# A nanobody against a bacterial response regulator

The target was a bacterial response regulator, or possibly one domain of it. The binder was a nanobody of 124 residues.

Target sequence: MEKTRIMIVEDESKLIMLMEEVLSDVGYYICKSVTSGEEAIKSVEQEKPDIILMDIDLNGKMDGIEAAREIRSRFSIPIIFLTGHKDKETKERAKFVEPSGYFIKPVEFEDLKLKIDNILLSIKKR

Starting nanobody: QVQLVESGGGLVQAGGSLRLSCAASRRDFIVLSFAWFRQAPGKEREFVAKIRWPLGRTTYGDSVKGRFTISRDNAEYLVYLQMDSLKPEDTAVYYCAAKLIVDAGGGPRREYYWGQGTQVTVSS

Co-folded model of the target and the binder:
Amino acid sequence: MEKTRIMIVEDESKLIMLMEEVLSDVGYYICKSVTSGEEAIKSVEQEKPDIILMDIDLNGKMDGIEAAREIRSRFSIPIIFLTGHKDKETKERAKFVEPSGYFIKPVEFEDLKLKIDNILLSIKKR
Amino acid sequence: QVQLVESGGGLVQAGGSLRLSCAASRRDFIVLSFAWFRQAPGKEREFVAKIRWPLGRTTYGDSVKGRFTISRDNAEYLVYLQMDSLKPEDTAVYYCAAKLIVDAGGGPRREYYWGQGTQVTVSS
């Protein structure tokens, strides 16, 4: 049985390394980790992830919501947002992308795992 | 520099219990896991137990499953090994090990640390 392929989009190297360790430990495969929205858009077609974990605050000129919009316009891959922002404005901006999940950092990894598994189950039932 | 210090070892009769502790200092690092290993004279080092951050998931070696329990303090840098129903076969030097992310000037990297070990002797 093939492991779930996850792409991580996050500009904090320590958090990437932590997420890679934890998510691999619970049975997922991290197919790619990138640090910018531009890199995420470029990588999606080649890496073909089952799910994208997208930090909203990214280095560069494109934030995670903008990157998610671009990816959504070309691919049907579920996107879960991670963010340090608690404000309503950011959440409302993210809503228009129709993300599959939205988590405030620090992330409860058990909750993240459940969300990922539920998303994948719902896709397989179609 | 990270330093791991084990304590709680000693002599105990078969059927008894001991509790080992492992303490680490916190500096610019993130904990990924702590583990206990043991080595008896003339034998290879054997995995005993591991606890992973942040979820606290545990894994045990087959020879100790059901008798040993690894746990951690809420302070997150103090790890315990509760050893119950001890057997003479459990006699060994017990080592604490840690897998950490260290940020040392050149960027973050995964590093592994070992304690000096503590002797556990189980008499029949």

The site was a helical surface formed by target residues S13, K14, M17, L18, E20, E21, V22, D25, V26, F109 and E110. Both chains are numbered sequentially, without an antibody numbering scheme. All structures and binding effects here were computed and would need experimental confirmation.

Each variant was built from, and compared with, the best design up to that point, called the working design. Replacements always refer to the binder.

## The three loops across the site

Introduced into the starting design, I30->V + P54->A + L55->V + R110->Y produced a predicted loss in binding. Originally, I30 in CDR1 lay against target K14, while P54 and L55 in CDR2 covered target V22 and F109. R110 in CDR3 packed against target M17, hydrogen-bonded to its backbone and formed salt bridges with target E20 and E21. The variant could not be placed reliably. Three smaller side chains and a missing charge may all have contributed.

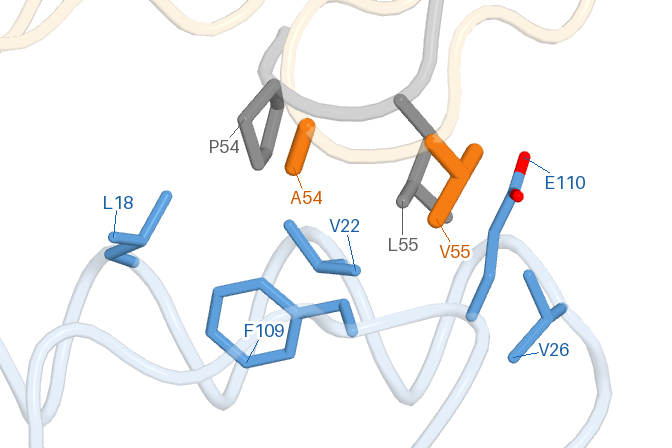
L55->V and P54->A near target V22, F109 and E110, with old side chains in gray, new ones in orange and target residues in blue. Dashes in these pictures mark polar contacts in a single prediction; the discussion ignores those that don't recur across predictions.

The replacement D103->E was expected to leave the complex about as strong as before. Aspartate and glutamate at this CDR3 position both touched target K14 and formed a salt bridge with it. The flexible lysine apparently accommodated either length, and the working design kept D103.

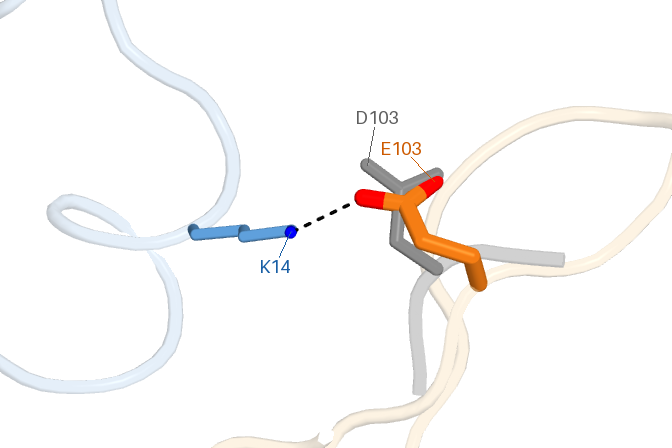
D103->E beside target K14.

In comparison to the working design, the binder carrying A104->P + P108->V + R109->T showed a loss of predicted affinity. Of these CDR3 residues, P108 had rested on target S13, K14 and M17, R109 had only grazed M17, and A104 had no lasting contact. No dependable pose emerged. Proline restricts the backbone, so adding one and removing another may have reshaped the loop.

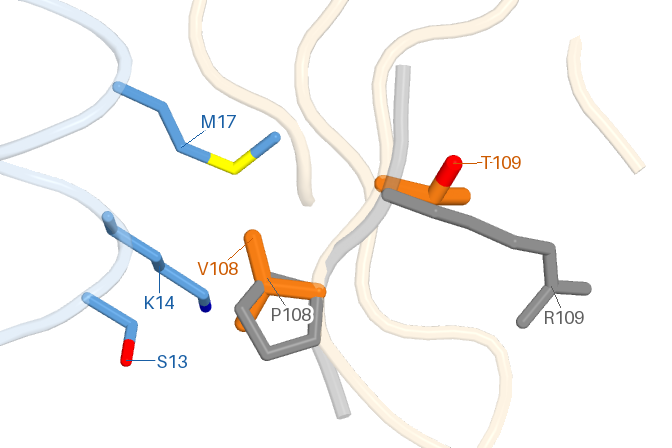
P108->V and R109->T near target S13, K14 and M17.

## CDR2 and the target surface around V22 and F109

Per the model, L55->D probably impaired recognition of the target severely. Leucine had contacted target V22, F109 and E110, whereas the aspartate variant had no convincing placement. A carboxylate is costly to bury against nonpolar side chains, and the target's E110 may also have repelled it.

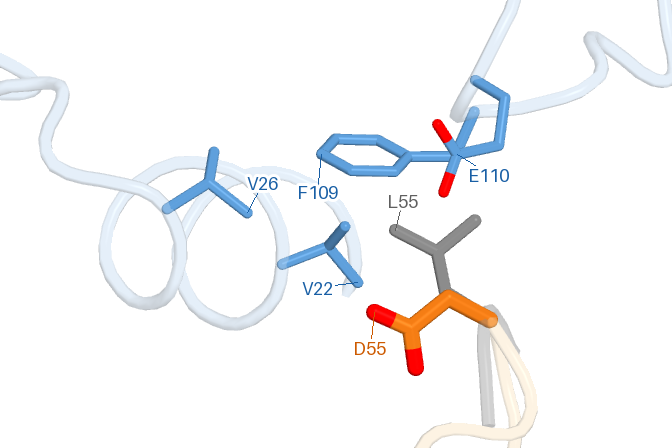
L55->D near target V22, V26, F109 and E110.

If the binder underwent P54->T, its complex was predicted to form more readily. Threonine touched target V22 and F109, as proline had, and binder R110 lost its salt bridge with target E21, so the contacts did not explain the gain. A branched side chain or a freer backbone may have fitted better. This variant became the working design.

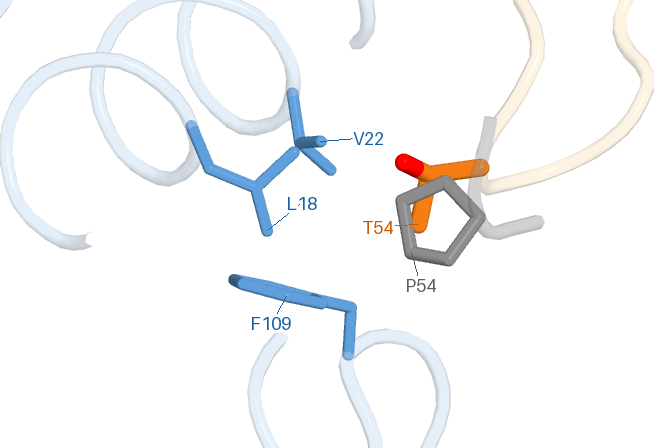
P54->T near target L18, V22 and F109.

Introduced into the working design, F29->Y + F34->M + R52->M produced a computed gain in binding. Positions 29 and 34 in CDR1 had no persistent target contact before or after. In CDR2, R52 had formed a salt bridge with target D25, while methionine lay against both D25 and E21. Binder R57 had also paired with D25 in the starting design, so a second positive charge may have been dispensable. The gain could not be assigned to one replacement, and all three were carried forward.

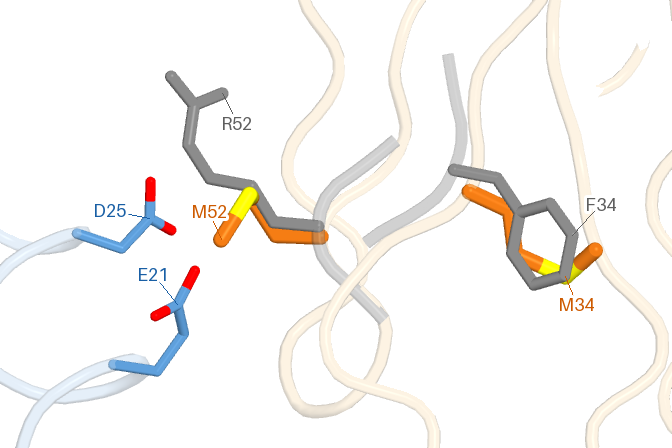
R52->M and F34->M, shown with target E21 and D25.

The combination V31->L + S33->A + T54->V + L100->A was expected to strengthen the complex. Only position 54 was in steady contact, and valine, like threonine, met target V22 and F109. It has a similar shape with a methyl in place of the hydroxyl, which plausibly suited these nonpolar partners. Elsewhere, binder I101 gained contact with target L18 as binder L32 lost it, and D103 stopped packing against target K14 but kept the salt bridge. The other replacements may therefore have adjusted the loops. All four entered the working design.

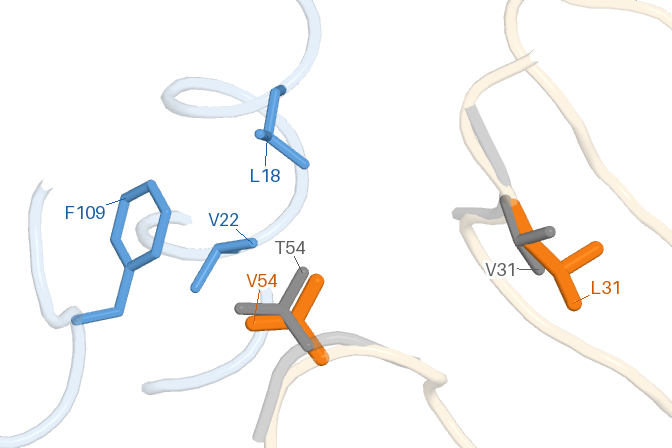
T54->V and V31->L, shown with target L18, V22 and F109.

## CDR3 and the target helix from S13 to E21

In comparison to the working design, the binder carrying V54->L + D103->T + P108->E showed a large loss of predicted affinity. Leucine kept target F109 but lost V22. Threonine offered target K14 a hydrogen bond in place of a salt bridge, and glutamate at 108 touched K14 without reaching S13 or M17. Binder I101 also lost target L18. Contacts thus thinned at both ends of the site.

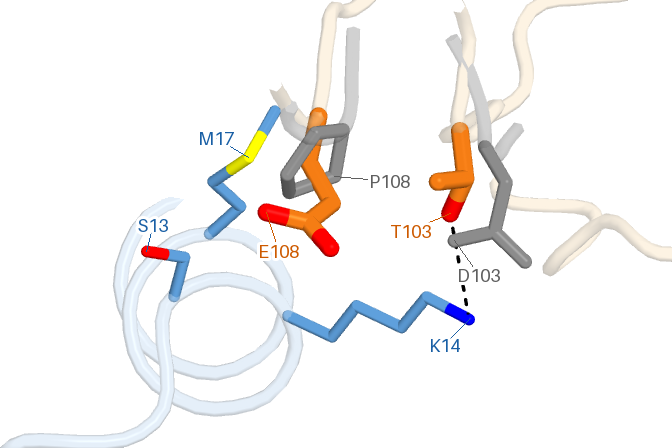
P108->E and D103->T near target S13, K14 and M17.

Per the model, I101->L + P108->V + R109->T + R110->P probably impaired recognition greatly. L101 retained target M17 and L18, and position 109 remained marginal, but V108 lost target S13. In the working design, R110 again bridged both target E20 and E21. Proline, with neither a charge nor a hydrogen-bond donor, lost those bridges and the bond to the M17 backbone. Binder K99 also stopped packing against target E21, and D103 lost its bridge to target K14.

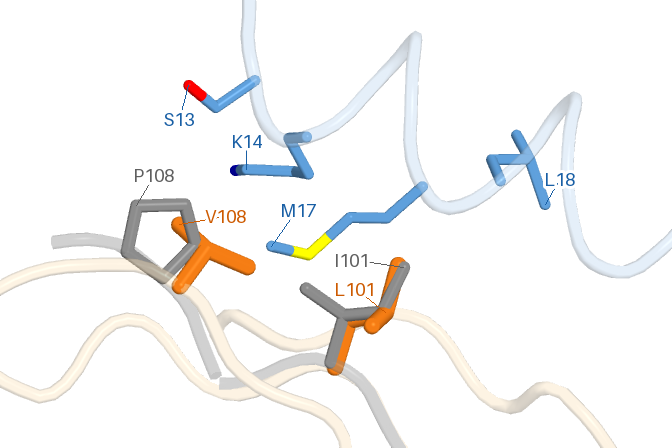
I101->L and P108->V near target S13, K14, M17 and L18.

If the binder underwent M52->H + I101->Q + P108->W, its complex was predicted to form much less readily. M52 had touched target D25, I101 had covered M17 and L18, and P108 had sat close against the helix. The variant's position was too uncertain to give new contacts. A polar glutamine over nonpolar residues and a bulky tryptophan in proline's place were both plausible liabilities.

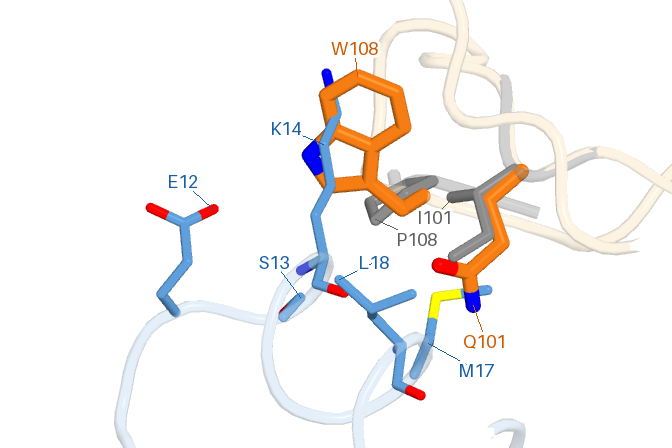
P108->W and I101->Q near target S13, K14, M17 and L18, with the variant laid onto the earlier design's pose.

Introduced into the working design, I101->L + P108->A + R109->F + R110->T produced a large predicted loss in binding. Leucine again preserved the contacts at 101, but A108 reached only target K14. The new phenylalanine at 109 and threonine at 110 merely brushed target M17, and binder K99 no longer packed against target E21. Arginine's salt bridges and backbone hydrogen bond were gone, probably because threonine is short and neutral.

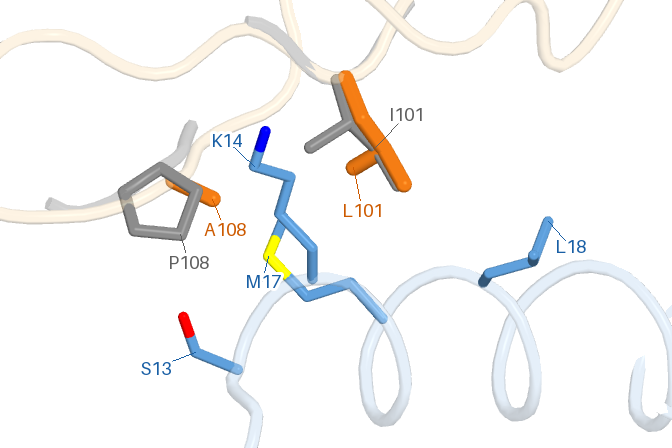
I101->L and P108->A near target S13, K14, M17 and L18.

The replacement R110->G was expected to weaken the complex greatly. Glycine removed the side chain that had spanned target M17, E20 and E21, and no reliable pose remained. This single change supported R110 as an anchor, although glycine may also have loosened the loop.

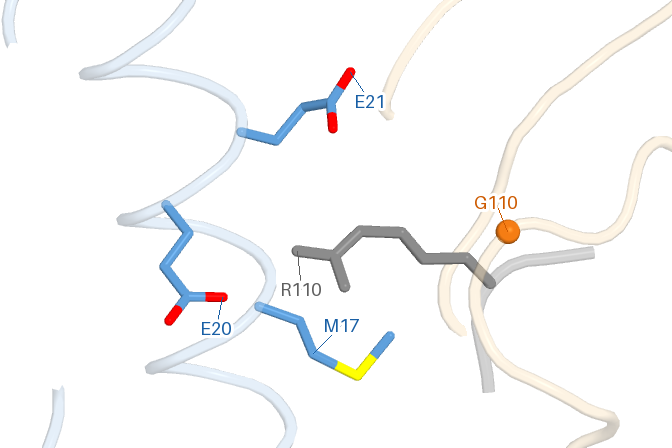
R110->G near target M17, E20 and E21.

## CDR2 between target D25 and F109

In comparison to the working design, the binder carrying L55->T + R57->G + R109->S + R110->K showed a large loss of computed affinity. T55 gained a hydrogen bond to target D25 and kept F109, but lost V22 and E110. Glycine removed R57's packing and salt bridge with D25, while position 109 stayed peripheral. K110 retained target M17 packing and the E21 bridge, yet lost E20 and the backbone bond, suggesting that lysine could not match arginine's broad guanidinium group. Binder V54, K99 and P108 each lost a packing contact too.

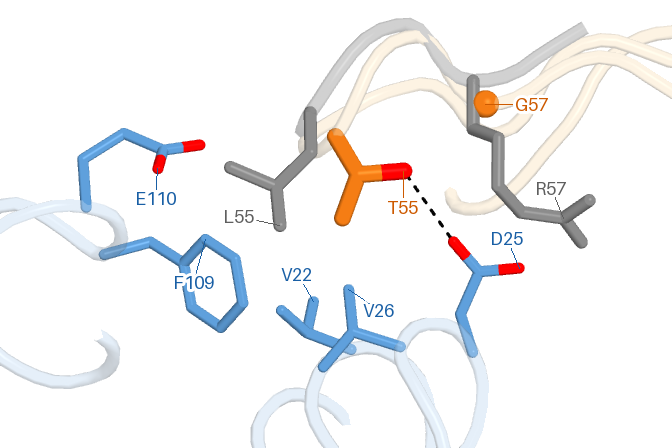
L55->T and R57->G near target V22, D25, F109 and E110.

Per the model, L55->F + R57->K + D103->K + P108->L probably impaired recognition severely. The variant had no trustworthy placement. It enlarged two packing residues, altered the partner of target D25 and put a positive charge where aspartate had paired with target K14. Repulsion and crowding were possible causes that could not be separated.

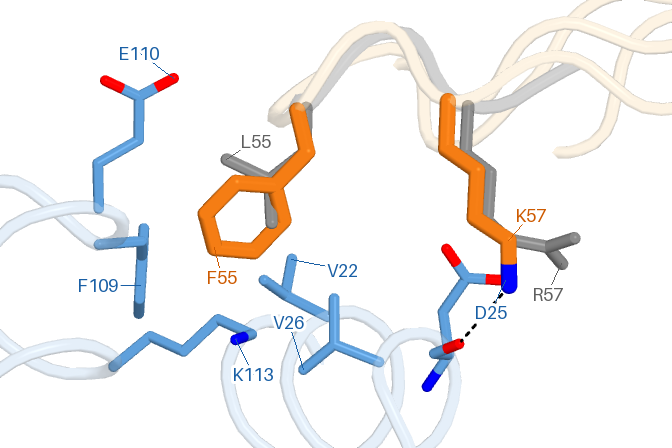
L55->F and R57->K near target V22, D25, F109 and E110.

If the binder underwent V54->P, its complex was predicted to form less readily. The restored proline touched target V22 but lost F109. Proline had reached both in the starting design, so its disadvantage may have involved fit or backbone shape as well. This change isolated a preference for valine over proline.

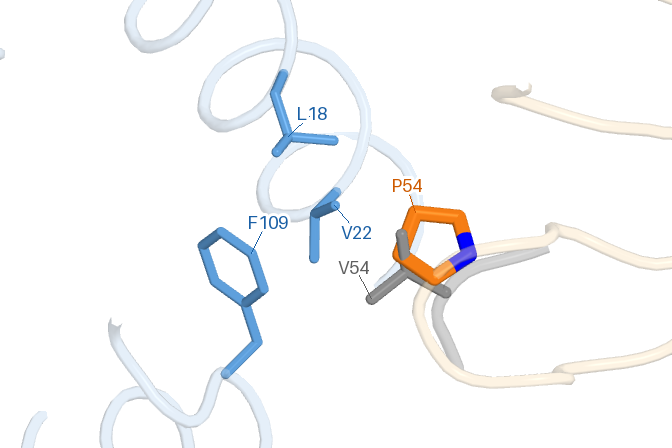
V54->P near target L18, V22 and F109.

## Binder position 52 and the surrounding loops

Introduced into the working design, M52->R + P108->V + R109->T produced a large predicted loss in binding. Arginine regained its salt bridge with target D25, V108 kept all of proline's partners, and T109 still only skimmed target M17. However, binder D103 lost its bridge to target K14, hinting at a shift in CDR3. The contacts explained little of so large a loss.

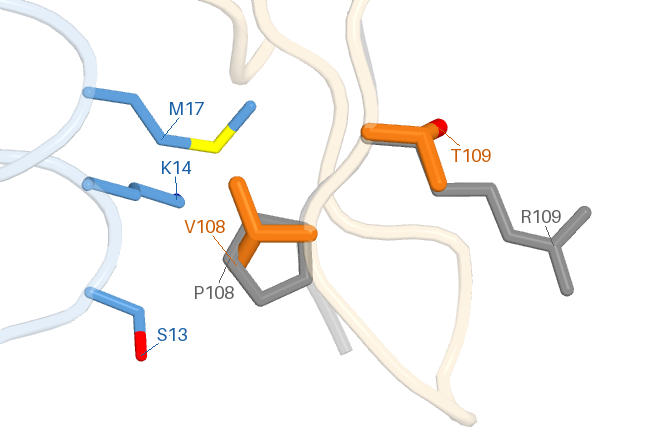
P108->V and R109->T near target S13, K14 and M17.

The combination M52->R + V54->P + P108->V + R109->T was expected to weaken the complex greatly. R52 again bridged target D25, P54 kept target V22 and F109, and position 109 stayed marginal. V108 lost target S13, and binder D103 again lost its pairing with target K14. The added bridge apparently did not offset the other changes.

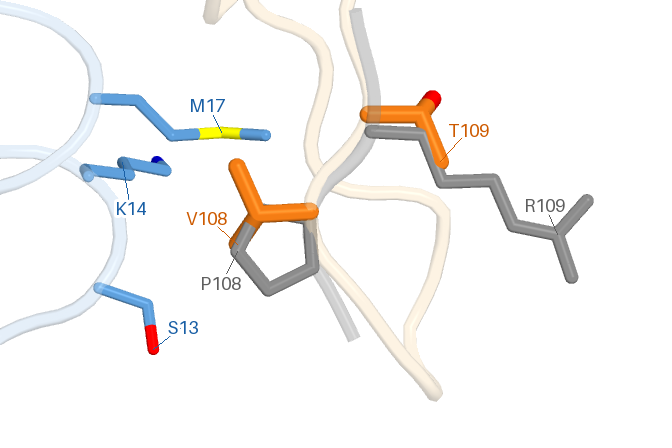
P108->V and R109->T beside target S13, K14 and M17.

In comparison to the working design, the binder carrying A33->S + M34->F + M52->R + V54->P showed a large loss of predicted affinity. All four restored starting residues. Positions 33 and 34 remained away from the target, P54 kept valine's partners, and R52 added its bridge to target D25. The contacts did not account for the loss, which may have reflected how the loops were supported.

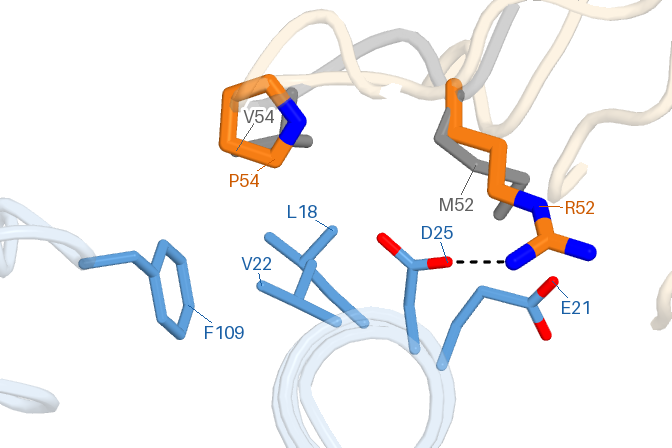
V54->P and M52->R near target E21, V22, D25 and F109.

## What this target asked of a binder

The best design overall carried F29->Y + V31->L + S33->A + F34->M + R52->M + P54->V + L100->A. It was predicted to bind far better than the starting nanobody, with moderate confidence in the modelled interface.

Final nanobody: QVQLVESGGGLVQAGGSLRLSCAASRRDYILLAMAWFRQAPGKEREFVAKIMWVLGRTTYGDSVKGRFTISRDNAEYLVYLQMDSLKPEDTAVYYCAAKAIVDAGGGPRREYYWGQGTQVTVSS

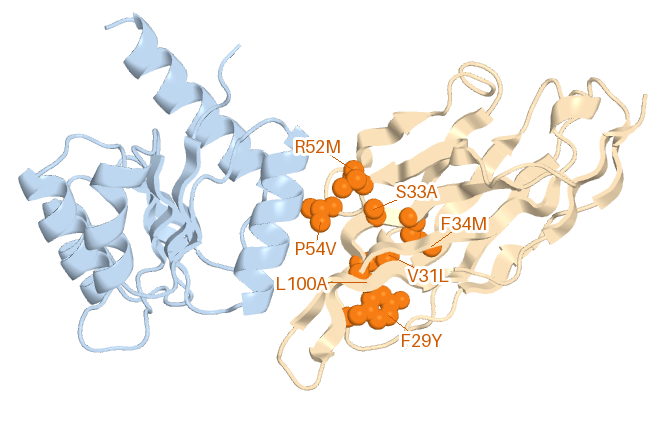
The final complex, with the target in pale blue, the binder in pale orange and side chains that differ from the start as orange spheres.

The predictions favored nonpolar side chains over target V22 and F109, with a small branched valine at binder position 54 and leucine at 55. At the other end of the site, the best design used I101 to cover target M17 and L18, and P108 to rest on target S13, K14 and M17. Every variant that replaced P108 fared worse, though each carried other changes.

Among the charges, the predictions favored arginine at binder position 110, reaching target E20, E21 and the M17 backbone, and accepted either aspartate or glutamate at 103, opposite target K14. Binder K99 and R57 remained paired with target E21 and D25, respectively. Methionine was preferred to arginine at 52, but only ever alongside other replacements.

The clearest changes to avoid, on these predictions, were an acid at binder position 55, removal of the R110 side chain and a return to proline at 54. An extra salt bridge to target D25 did not by itself signal a better design.